The target was a helix-turn-helix domain-containing protein from Actinomycetes.

Target sequence: MVHRVQVRAIDNDERNRLLRIVRRSSGSVVTWRRAQMVLLSAQGMGVPEIAKVTFTSPDRVRDVLHDFNADGFDSLKPKYQAGGHRSSACLSGSRSRRSR

Starting nanobody, numbered sequentially along the chain: QVQLVESGGGLVQAGDSLRLSCAASGRTFSLNVMGWFRQAPGKERERVASIFLDDGTTDYADSVKGRFTISRDNAKRTLYLQMNTLKPEDTAVYYCAAADRSLNQYWGQGTQVTVSS

This is the structural model for those sequences.
């Protein structure tokens, strides 16, 4: 059995937004590469093929898809450059723990 | 149209170094990413290393991290793969590859690297 990772269902507005990101001549290279991976998955392409055509690793592709499924378009932006991270919740048990 | 021609392959001993070259010609201004792939006998082709032409970001397969270095000479339109500390399991045909932003792919004919123990 092979576990398959895919992007969640996306609507037409999300699809159009992804297309705009991919076609922009400016903006973060990281962001448009991630958007391209998400769009290919939404079109039905599996992780191994996505990795081949985007010249990256299957693990990198899986991470991008998981992050998009969890955090949506915010996941497409680069993380902190100085090794920072998004703030953790202040709760011990009142809110869910968040992926860093 | 983009044409890719590899060179620099050969027979070496384990522990040796080898540098592969890939000369690119044609509409190279449209390329977004270049990389090296390899195929050993009886195995599927695998990605070895990639370089993204916009910002120079590189990505390596785990099996070659720390031993191989991908680089590019923009003036000569040449992609390189420096392979250090070669192992018998690195034996394969090595292919230069590139893609444009529309994901059209271009492939070289390949160059044989054989690492004897």
């Amino acid at each position: 059995m092979v576990h398959r990772v895919q992007v969640r269902a996306i609507d037409n507005d999300e699809r159009n937004r992804l297309l705009r990101i991919v076609r922009r001549s400016s903006g973060s290279v990281v962001t448009w590469r991630r958007a391209q991976m998400v769009l290919l998955s939404a079109q039905g392409m599996g992780v191994p093929e996505i990795a081949k055509v985007t010249f990256t690793s299957p693990d990198r592709v899986r991470d991008v898809l998981h992050d998009f499924n969890a955090d949506g378009f915010d996941s497409l932006k680069p993380k902190y450059q100085a090794g920072g991270h998004r703030s953790s919740a202040c709760l011990s048990g009142s809110r869910s723990r968040r992926s860093r | 149209q983009v044409q890719l021609v590899e060179s620099g392959g050969g027979l070496v001993q384990a522990g040796d170094s080898l540098r592969l070259s890939c000369a690119a010609s044609g509409r190279t201004f449209s390329l977004n990413v270049m990389g090296w792939f390899r195929q050993a006998p009886g195995k599927e082709r695998e990605r070895v290393a990639s370089i993204f032409l916009d910002d120079g970001t590189t990505d390596y397969a785990d099996s070659v991290k720390g031993r191989f270095t991908i680089s590019r000479d923009n003036a000569k339109r040449t992609l390189y793969l420096q392979m250090n500390t070669l192992k018998p399991e690195d034996t394969a045909v090595y292919y230069c590859a590139a893609a444009d932003r529309s994901l059209n792919q271009y492939w070289g004919q390949g160059t044989q690297v054989t690492v004897s123990s």

Nothing was measured in a lab: every structure and outcome below was a computational prediction.

## Candidate 1: G35D

Binder G35, in CDR1, made only glancing contact with target F55. The read on G35D was a probable large loss in predicted affinity. The complex could no longer be modelled with confidence, so there were no reliable new contacts to inspect. Glycine has no side chain and leaves room for its neighbors. Aspartate probably crowded that space and put a charge beside a nonpolar ring. The starting design remained the parent, the best design so far and the base for the next mutation.

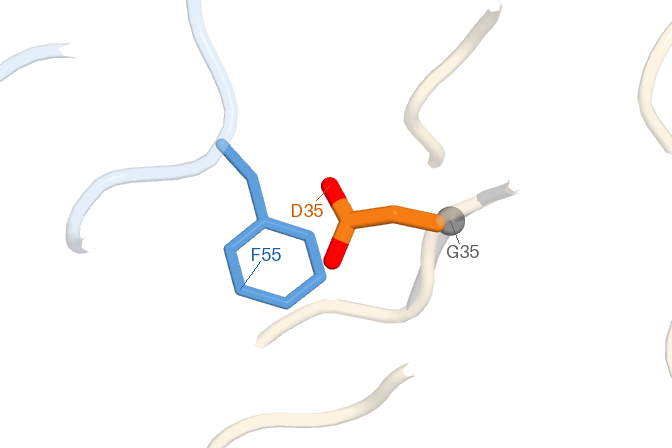
G35D laid onto the parent's pose near target F55, with the old residue in gray, the new side chain in orange and the target in blue. Here and below, any dashes link polar atoms that lie close in one sampled model; a bond that most other predictions lack is treated as absent in the text.

## Candidate 2: A97Y

Binder A97, at the base of CDR3, rested its methyl group against target F55. What A97Y did, basically, was sharply reduce predicted binding, leaving no trustworthy pose. Aromatic rings can stack well, but only when there is room for both. Tyrosine likely filled space that the target's phenylalanine needed. Alanine was kept.

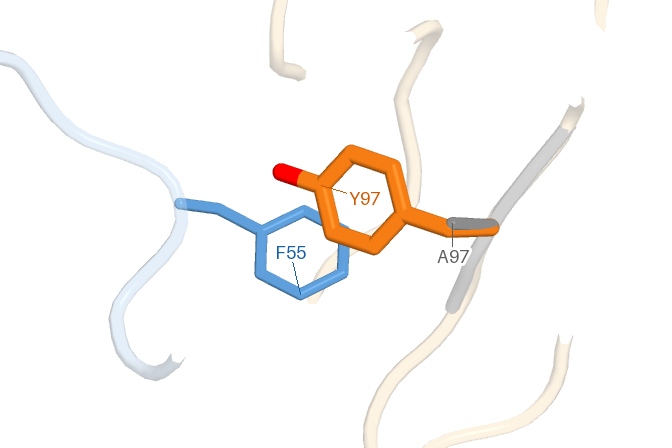
A97Y laid onto the parent's pose, with target F55.

## Candidate 3: V33W

Binder V33, in CDR1, also lay against target F55. The predicted consequence of V33W was greatly weakened binding, with no dependable placement of the nanobody. Valine offered a compact nonpolar surface, and the much larger indole of tryptophan probably obstructed the ring's approach. The parent was unchanged.

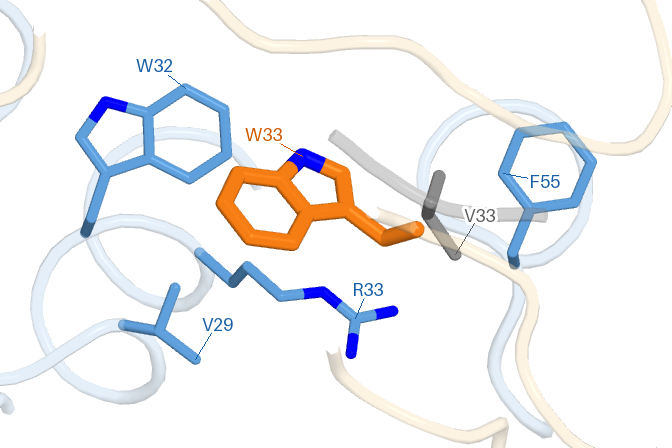
V33W with target V29, W32, R33 and F55.

## Candidate 4: M34V+F52Y

Binder M34, in CDR1, only grazed target F55, while binder F52, in CDR2, leaned on target R33. For M34V+F52Y, the computed verdict was a loss, and the pose became uncertain. The methionine at this position usually points into a nanobody's core, so a shorter, branched valine might have shifted CDR1. Alternatively, the hydroxyl added at binder position 52 might have lacked room or a partner. The two effects could not be separated, and neither mutation was kept.

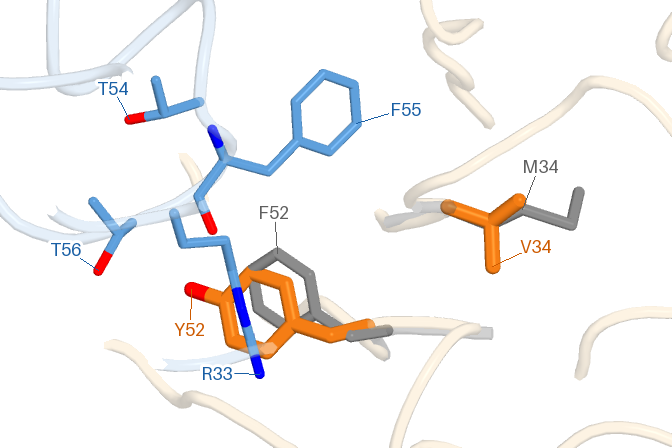
M34V+F52Y laid onto the parent's pose, with target R33, T54, F55 and T56.

## Candidate 5: N32Y+T57S

Binder N32, in CDR1, touched target W32, and binder T57, in CDR2, had no consistent contact with the target. At a quick pass, N32Y+T57S seemed to help predicted binding.

The new tyrosine lay against both W32 and R33 of the target, and the new serine brushed target R33. Elsewhere, the salt bridge from binder D55 to target R33 disappeared, as did the hydrogen bond from the backbone of binder R101 to target Q36. Broader coverage of the target's helix may have outweighed those losses, although neither mutation was tested alone. Both were carried forward in a new parent.

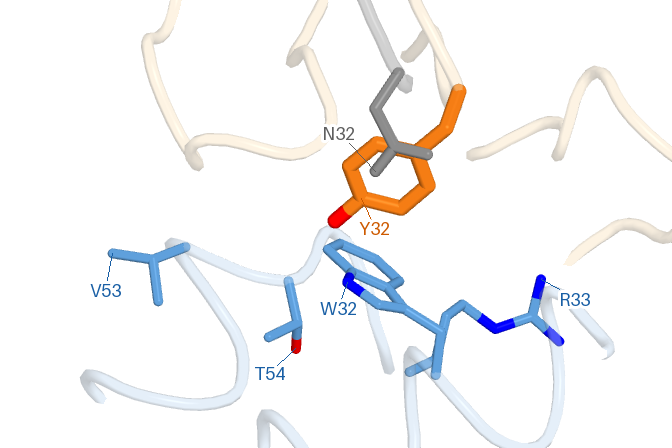
N32Y with target W32, R33, V53 and T54.

## Candidate 6: S57I

The newly introduced binder S57 sat in light contact with target R33. For binding to the target, S57I was predicted to be detrimental. Isoleucine found no lasting contact, though binder D59 gained a hydrogen bond to target T56. These contacts did not explain the loss well. One possibility was that a larger, branched, nonpolar side chain suited this part of CDR2 poorly. Serine stayed.

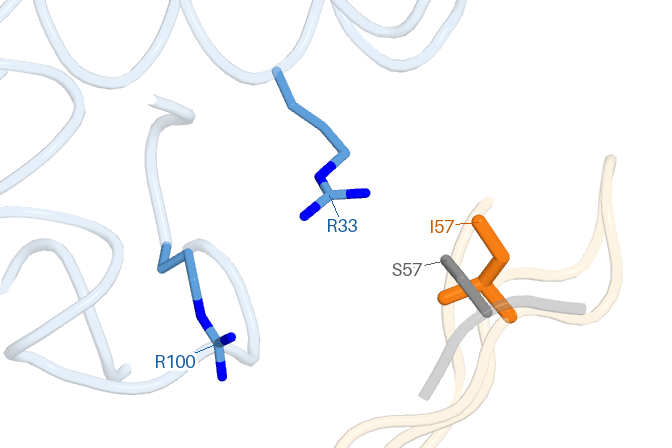
S57I with target R33 and R100.

## Candidate 7: G35Y+D59Y

Binder G35 lay just within reach of target F55. Binder D59, in CDR2, touched target T56 and S57 and hydrogen-bonded to the backbone of the latter. The read on G35Y+D59Y was probably a steep fall in predicted affinity, and no reliable complex emerged. Tyrosine at binder position 35 plausibly crowded target F55, as aspartate may have done earlier. Removing the carboxylate of binder D59 could also have cost a polar anchor, so the blame could not be assigned. Both mutations were dropped.

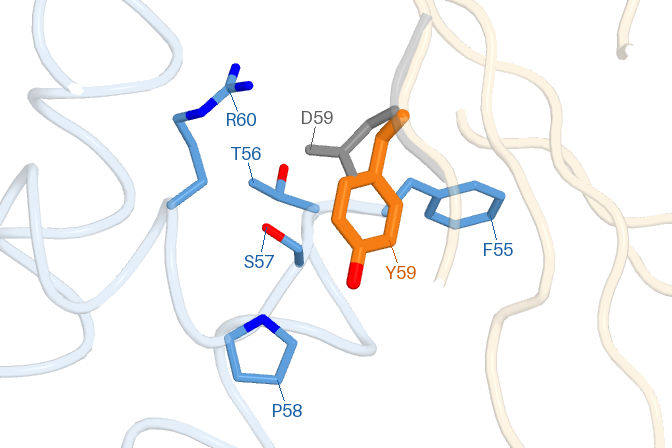
D59Y laid onto the parent's pose, with target F55, T56, S57, P58 and R60.

## Candidate 8: S57G

Binder S57, with its faint contact to target R33, was this time stripped of its side chain. What S57G did, basically, was leave predicted binding about as it was. Glycine made no regular contact with the target, which suggested that the serine's contact mattered little. The penalty for isoleucine therefore more likely came from what it added than from what it removed. The parent kept serine.

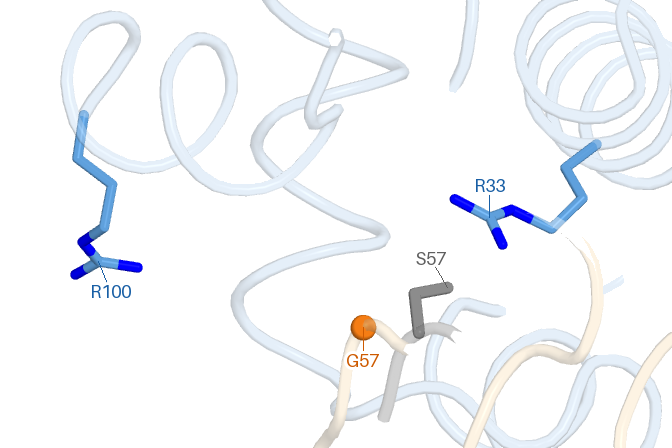
S57G with target R33 and R100.

## Candidate 9: Y32N+F52Y

Binder Y32 covered target W32 and R33, and binder F52 also met target R33. The modelled consequence of Y32N+F52Y was much weaker binding, without a credible pose. Restoring asparagine presumably gave up some of the coverage of the target's helix. F52Y had now appeared in two candidates that lost ground, which made it suspect, but it was never tested by itself. The parent stood.

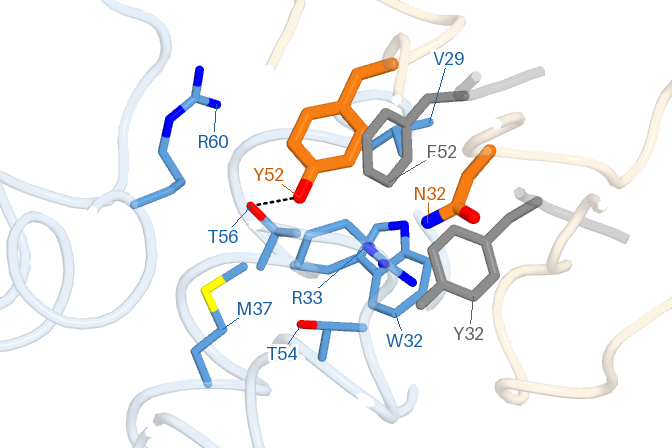
Y32N+F52Y with target V29, W32, R33, M37, T54, T56 and R60.

## Candidate 10: Q105H

Binder Q105, late in CDR3, lay against target F55. For Q105H, the computed verdict was a gain.

Histidine kept that contact, reached target V53 and hydrogen-bonded to its backbone. Binder F52 now also touched target F55, and binder L103 touched target W32. An imidazole ring offers both a flat face and a hydrogen-bond donor, which probably suited a spot where an aromatic side chain lay near an available backbone carbonyl. Since this mutation came alone, the improvement could be credited to it, and it joined the parent.

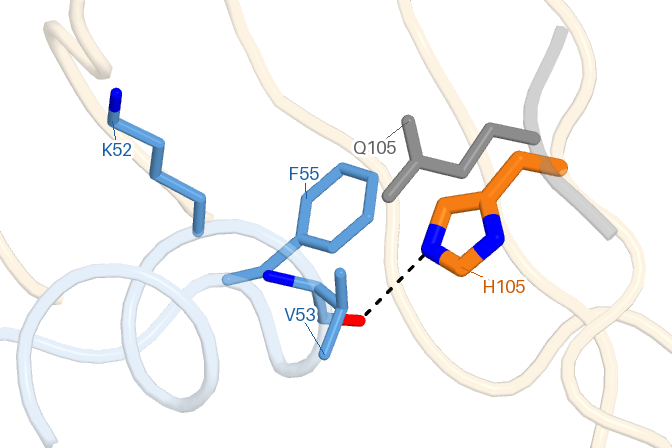
Q105H with target K52, V53 and F55.

## Candidate 11: Y32V

Binder Y32 spanned target W32 and R33 in the new parent as well. At a quick pass, Y32V seemed neutral for predicted binding.

Valine kept target W32 and exchanged target R33 for V29. Binder R47 and the backbone of binder R101 gained hydrogen bonds to the target, at the T56 backbone and W32 respectively, while binder D59 let go of target S57. An aromatic ring was apparently not essential here, and a smaller nonpolar side chain could serve on this stretch of helix. With no clear gain, tyrosine was retained.

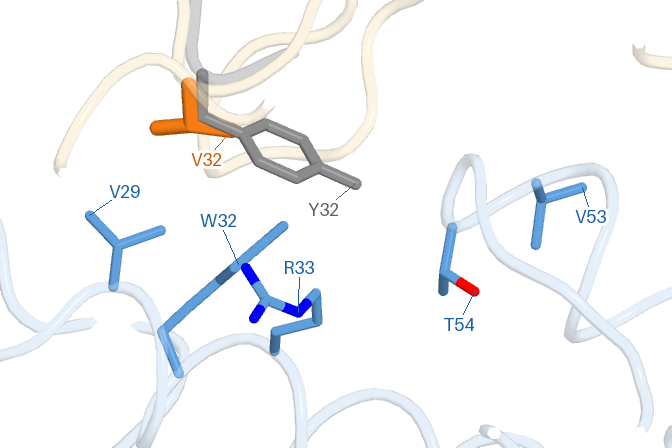
Y32V with target V29, W32, R33, V53 and T54.

## Candidate 12: Y32E+A98F

Binder Y32 rested on target W32 and R33, while binder A98, in CDR3, scarcely reached target F55. For binding to the target, Y32E+A98F was predicted to be strongly detrimental.

Glutamate touched only target W32 and formed no salt bridge with the neighboring arginine. The new phenylalanine still only grazed target F55. Binder R47 and D59 added contacts around target T56 and S57, but binder F52 lost target F55 and binder L103 lost target W32. A charge on the helix patch, extra bulk in CDR3, or both may have loosened the nonpolar fit. Neither was kept.

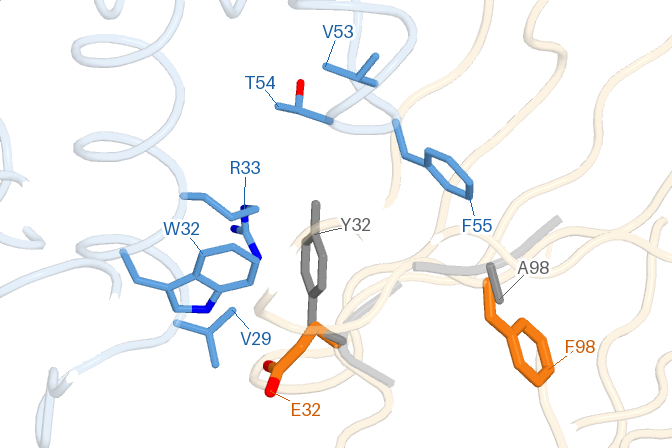
Y32E+A98F with target V29, W32, R33, V53, T54 and F55.

## Candidate 13: V33I+G56D

Binder V33 bordered target F55, whereas binder G56, in CDR2, had no persistent contact. The read on V33I+G56D was probably a major loss in predicted affinity, and the pose was unreliable. Isoleucine adds only one carbon, but that could matter in a snug pocket. Glycine also allows backbone angles that other residues resist, so aspartate might have distorted the CDR2 turn. Either explanation remained open, and the parent was retained.

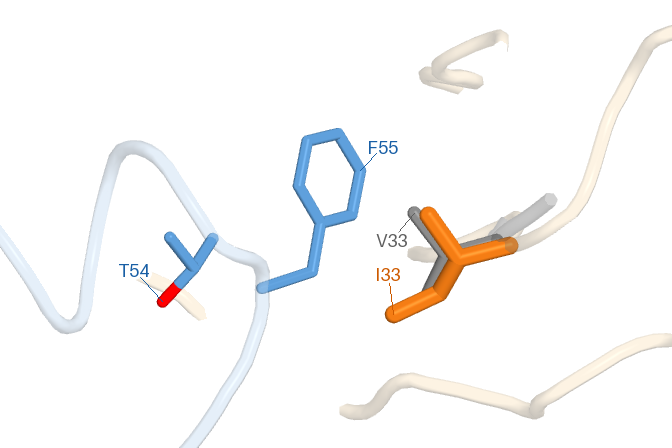
V33I with target T54 and F55.

## Candidate 14: V33H+A99L

Binder V33 and A99, from CDR1 and CDR3, both pressed against target F55. What V33H+A99L did, basically, was severely reduce predicted binding, with no convincing arrangement of the complex. Both mutations enlarged residues lining the same pocket, and histidine added polarity too. Crowding was the likely cause, though their separate shares were unknown. Both were discarded.

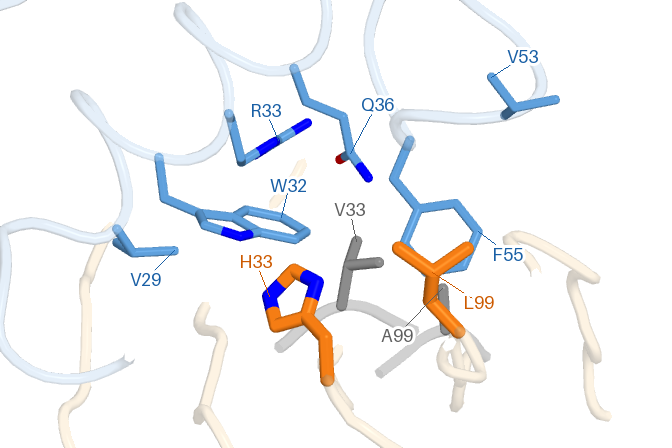
V33H+A99L with target V29, W32, R33, Q36, V53 and F55.

## Candidate 15: D54W+A99V

Binder D54, in CDR2, touched target V29, and binder A99 touched target F55. The expected consequence of D54W+A99V was far weaker binding, and the nanobody could not be placed reliably. Valine may already have been too large beside the phenylalanine, or tryptophan may have disrupted the CDR2 turn. This pair could not distinguish the two, and the parent stayed.

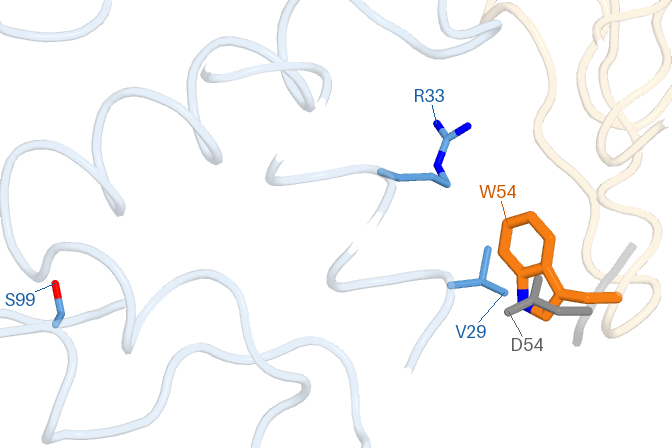
D54W with target V29, R33 and S99.

## Candidate 16: D54V

Binder D54, the neighbor of target V29, was now changed alone. For D54V, the computed verdict was a large loss.

Valine still touched target V29. Binder R47 and D59 gained hydrogen bonds to target T56, while binder D59 lost its contact with target S57 and binder L103 lost target W32. These shifts did not readily explain so large a drop. Aspartate often stabilizes turns, and its charge may have complemented this arginine-rich target. Valine would provide neither benefit, nor would the earlier tryptophan. Aspartate was kept.

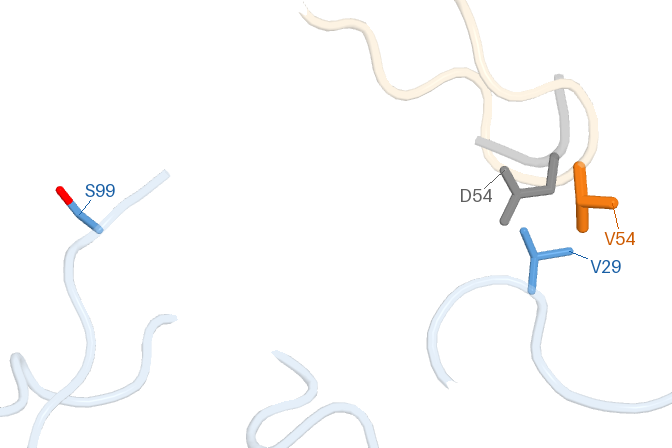
D54V with target V29 and S99.

## Candidate 17: A99K

Binder A99 presented a small nonpolar surface to target F55. At a quick pass, A99K seemed to hurt predicted binding badly.

Lysine still met target F55 and hydrogen-bonded to the backbone of target V53, but binder H105 lost its own bond to that backbone. Binder R47 and D59 gained hydrogen bonds to target T56. The long, charged side chain probably crowded the pocket and competed with the histidine. A need for a small residue would also fit the candidates carrying leucine or valine here. Alanine remained.

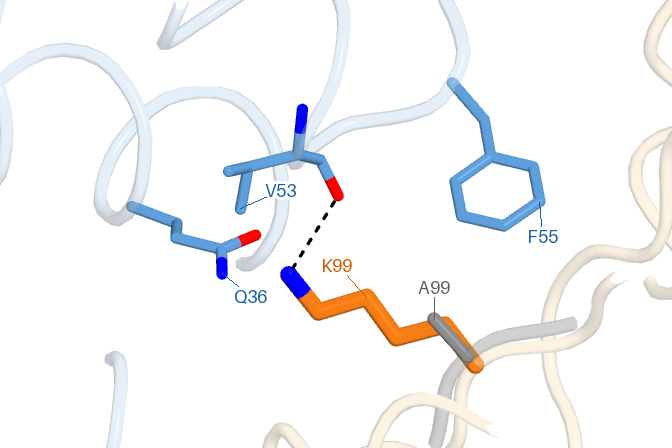
A99K with target Q36, V53 and F55.

## Candidate 18: L103P

Binder L103, in CDR3, lay against target W32 and Q36. For binding to the target, L103P was predicted to be beneficial.

Proline kept target W32 and gave up Q36. The binder's framework became more involved: F37 touched target K52, the R45 backbone hydrogen-bonded to that lysine, and R47 bonded to the backbone of target T56. Binder D59 lost its contact with target S57. Proline restricts the backbone and sits well against aromatic rings, so it may have held CDR3 in a shape that let the framework approach. The mutation was carried forward.

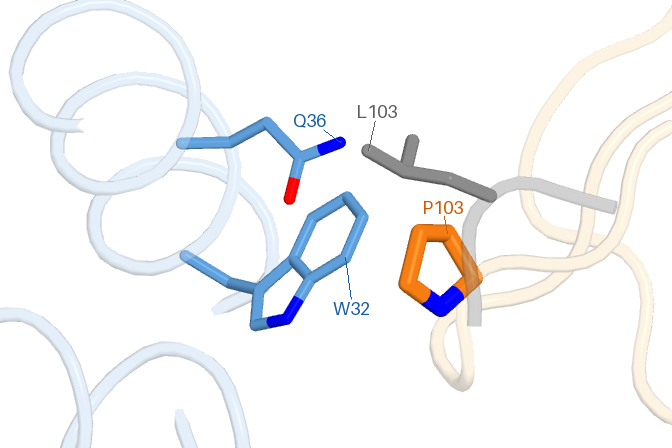
L103P with target W32 and Q36.

## What the predictions favored

The best design carried N32Y+T57S+L103P+Q105H. Its predicted binding was far better than that of the starting nanobody, and its interface was modelled with confidence.

Final sequence: QVQLVESGGGLVQAGDSLRLSCAASGRTFSLYVMGWFRQAPGKERERVASIFLDDGSTDYADSVKGRFTISRDNAKRTLYLQMNTLKPEDTAVYYCAAADRSPNHYWGQGTQVTVSS

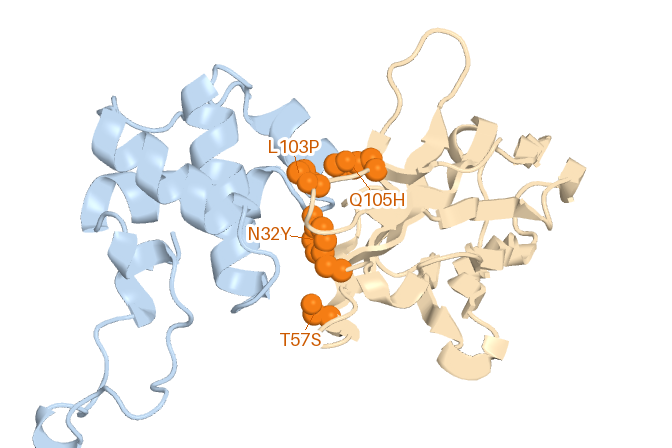
The whole final complex, with the target in pale blue, the binder in pale orange and the side chains that differ from the start as orange spheres.

Above all, the predictions favored a snug pocket for target F55, lined by binder V33, F37, R47, S50, F52, A97, A99 and H105. Small side chains suited the innermost sites: valine at binder position 33, glycine at 35 and alanine at 97 and 99. Histidine at 105 combined contact with the ring and a hydrogen bond to the backbone of target V53.

On the target's helix at V29, W32 and R33, the predictions favored nonpolar coverage, with tyrosine or valine at binder position 32 and proline at 103. Aspartate was preferred at binder position 54, and serine or glycine at 57.

Polar contacts surrounded these patches in the final model, though their individual worth was not isolated. Binder E44 formed a salt bridge with target K52, binder S50 and R47 bonded to the backbone of target F55 and T56, binder D59 bonded to target T56, and binder R101 bonded to the target's backbone from S25 to G27.

The changes to avoid, according to the predictions, were added bulk or charge inside the F55 pocket and branched nonpolar residues at binder positions 54 and 57. Extra hydrogen bonds appeared in several candidates that fared worse, so the models favored adding them only where the fit around target F55 and W32 was preserved.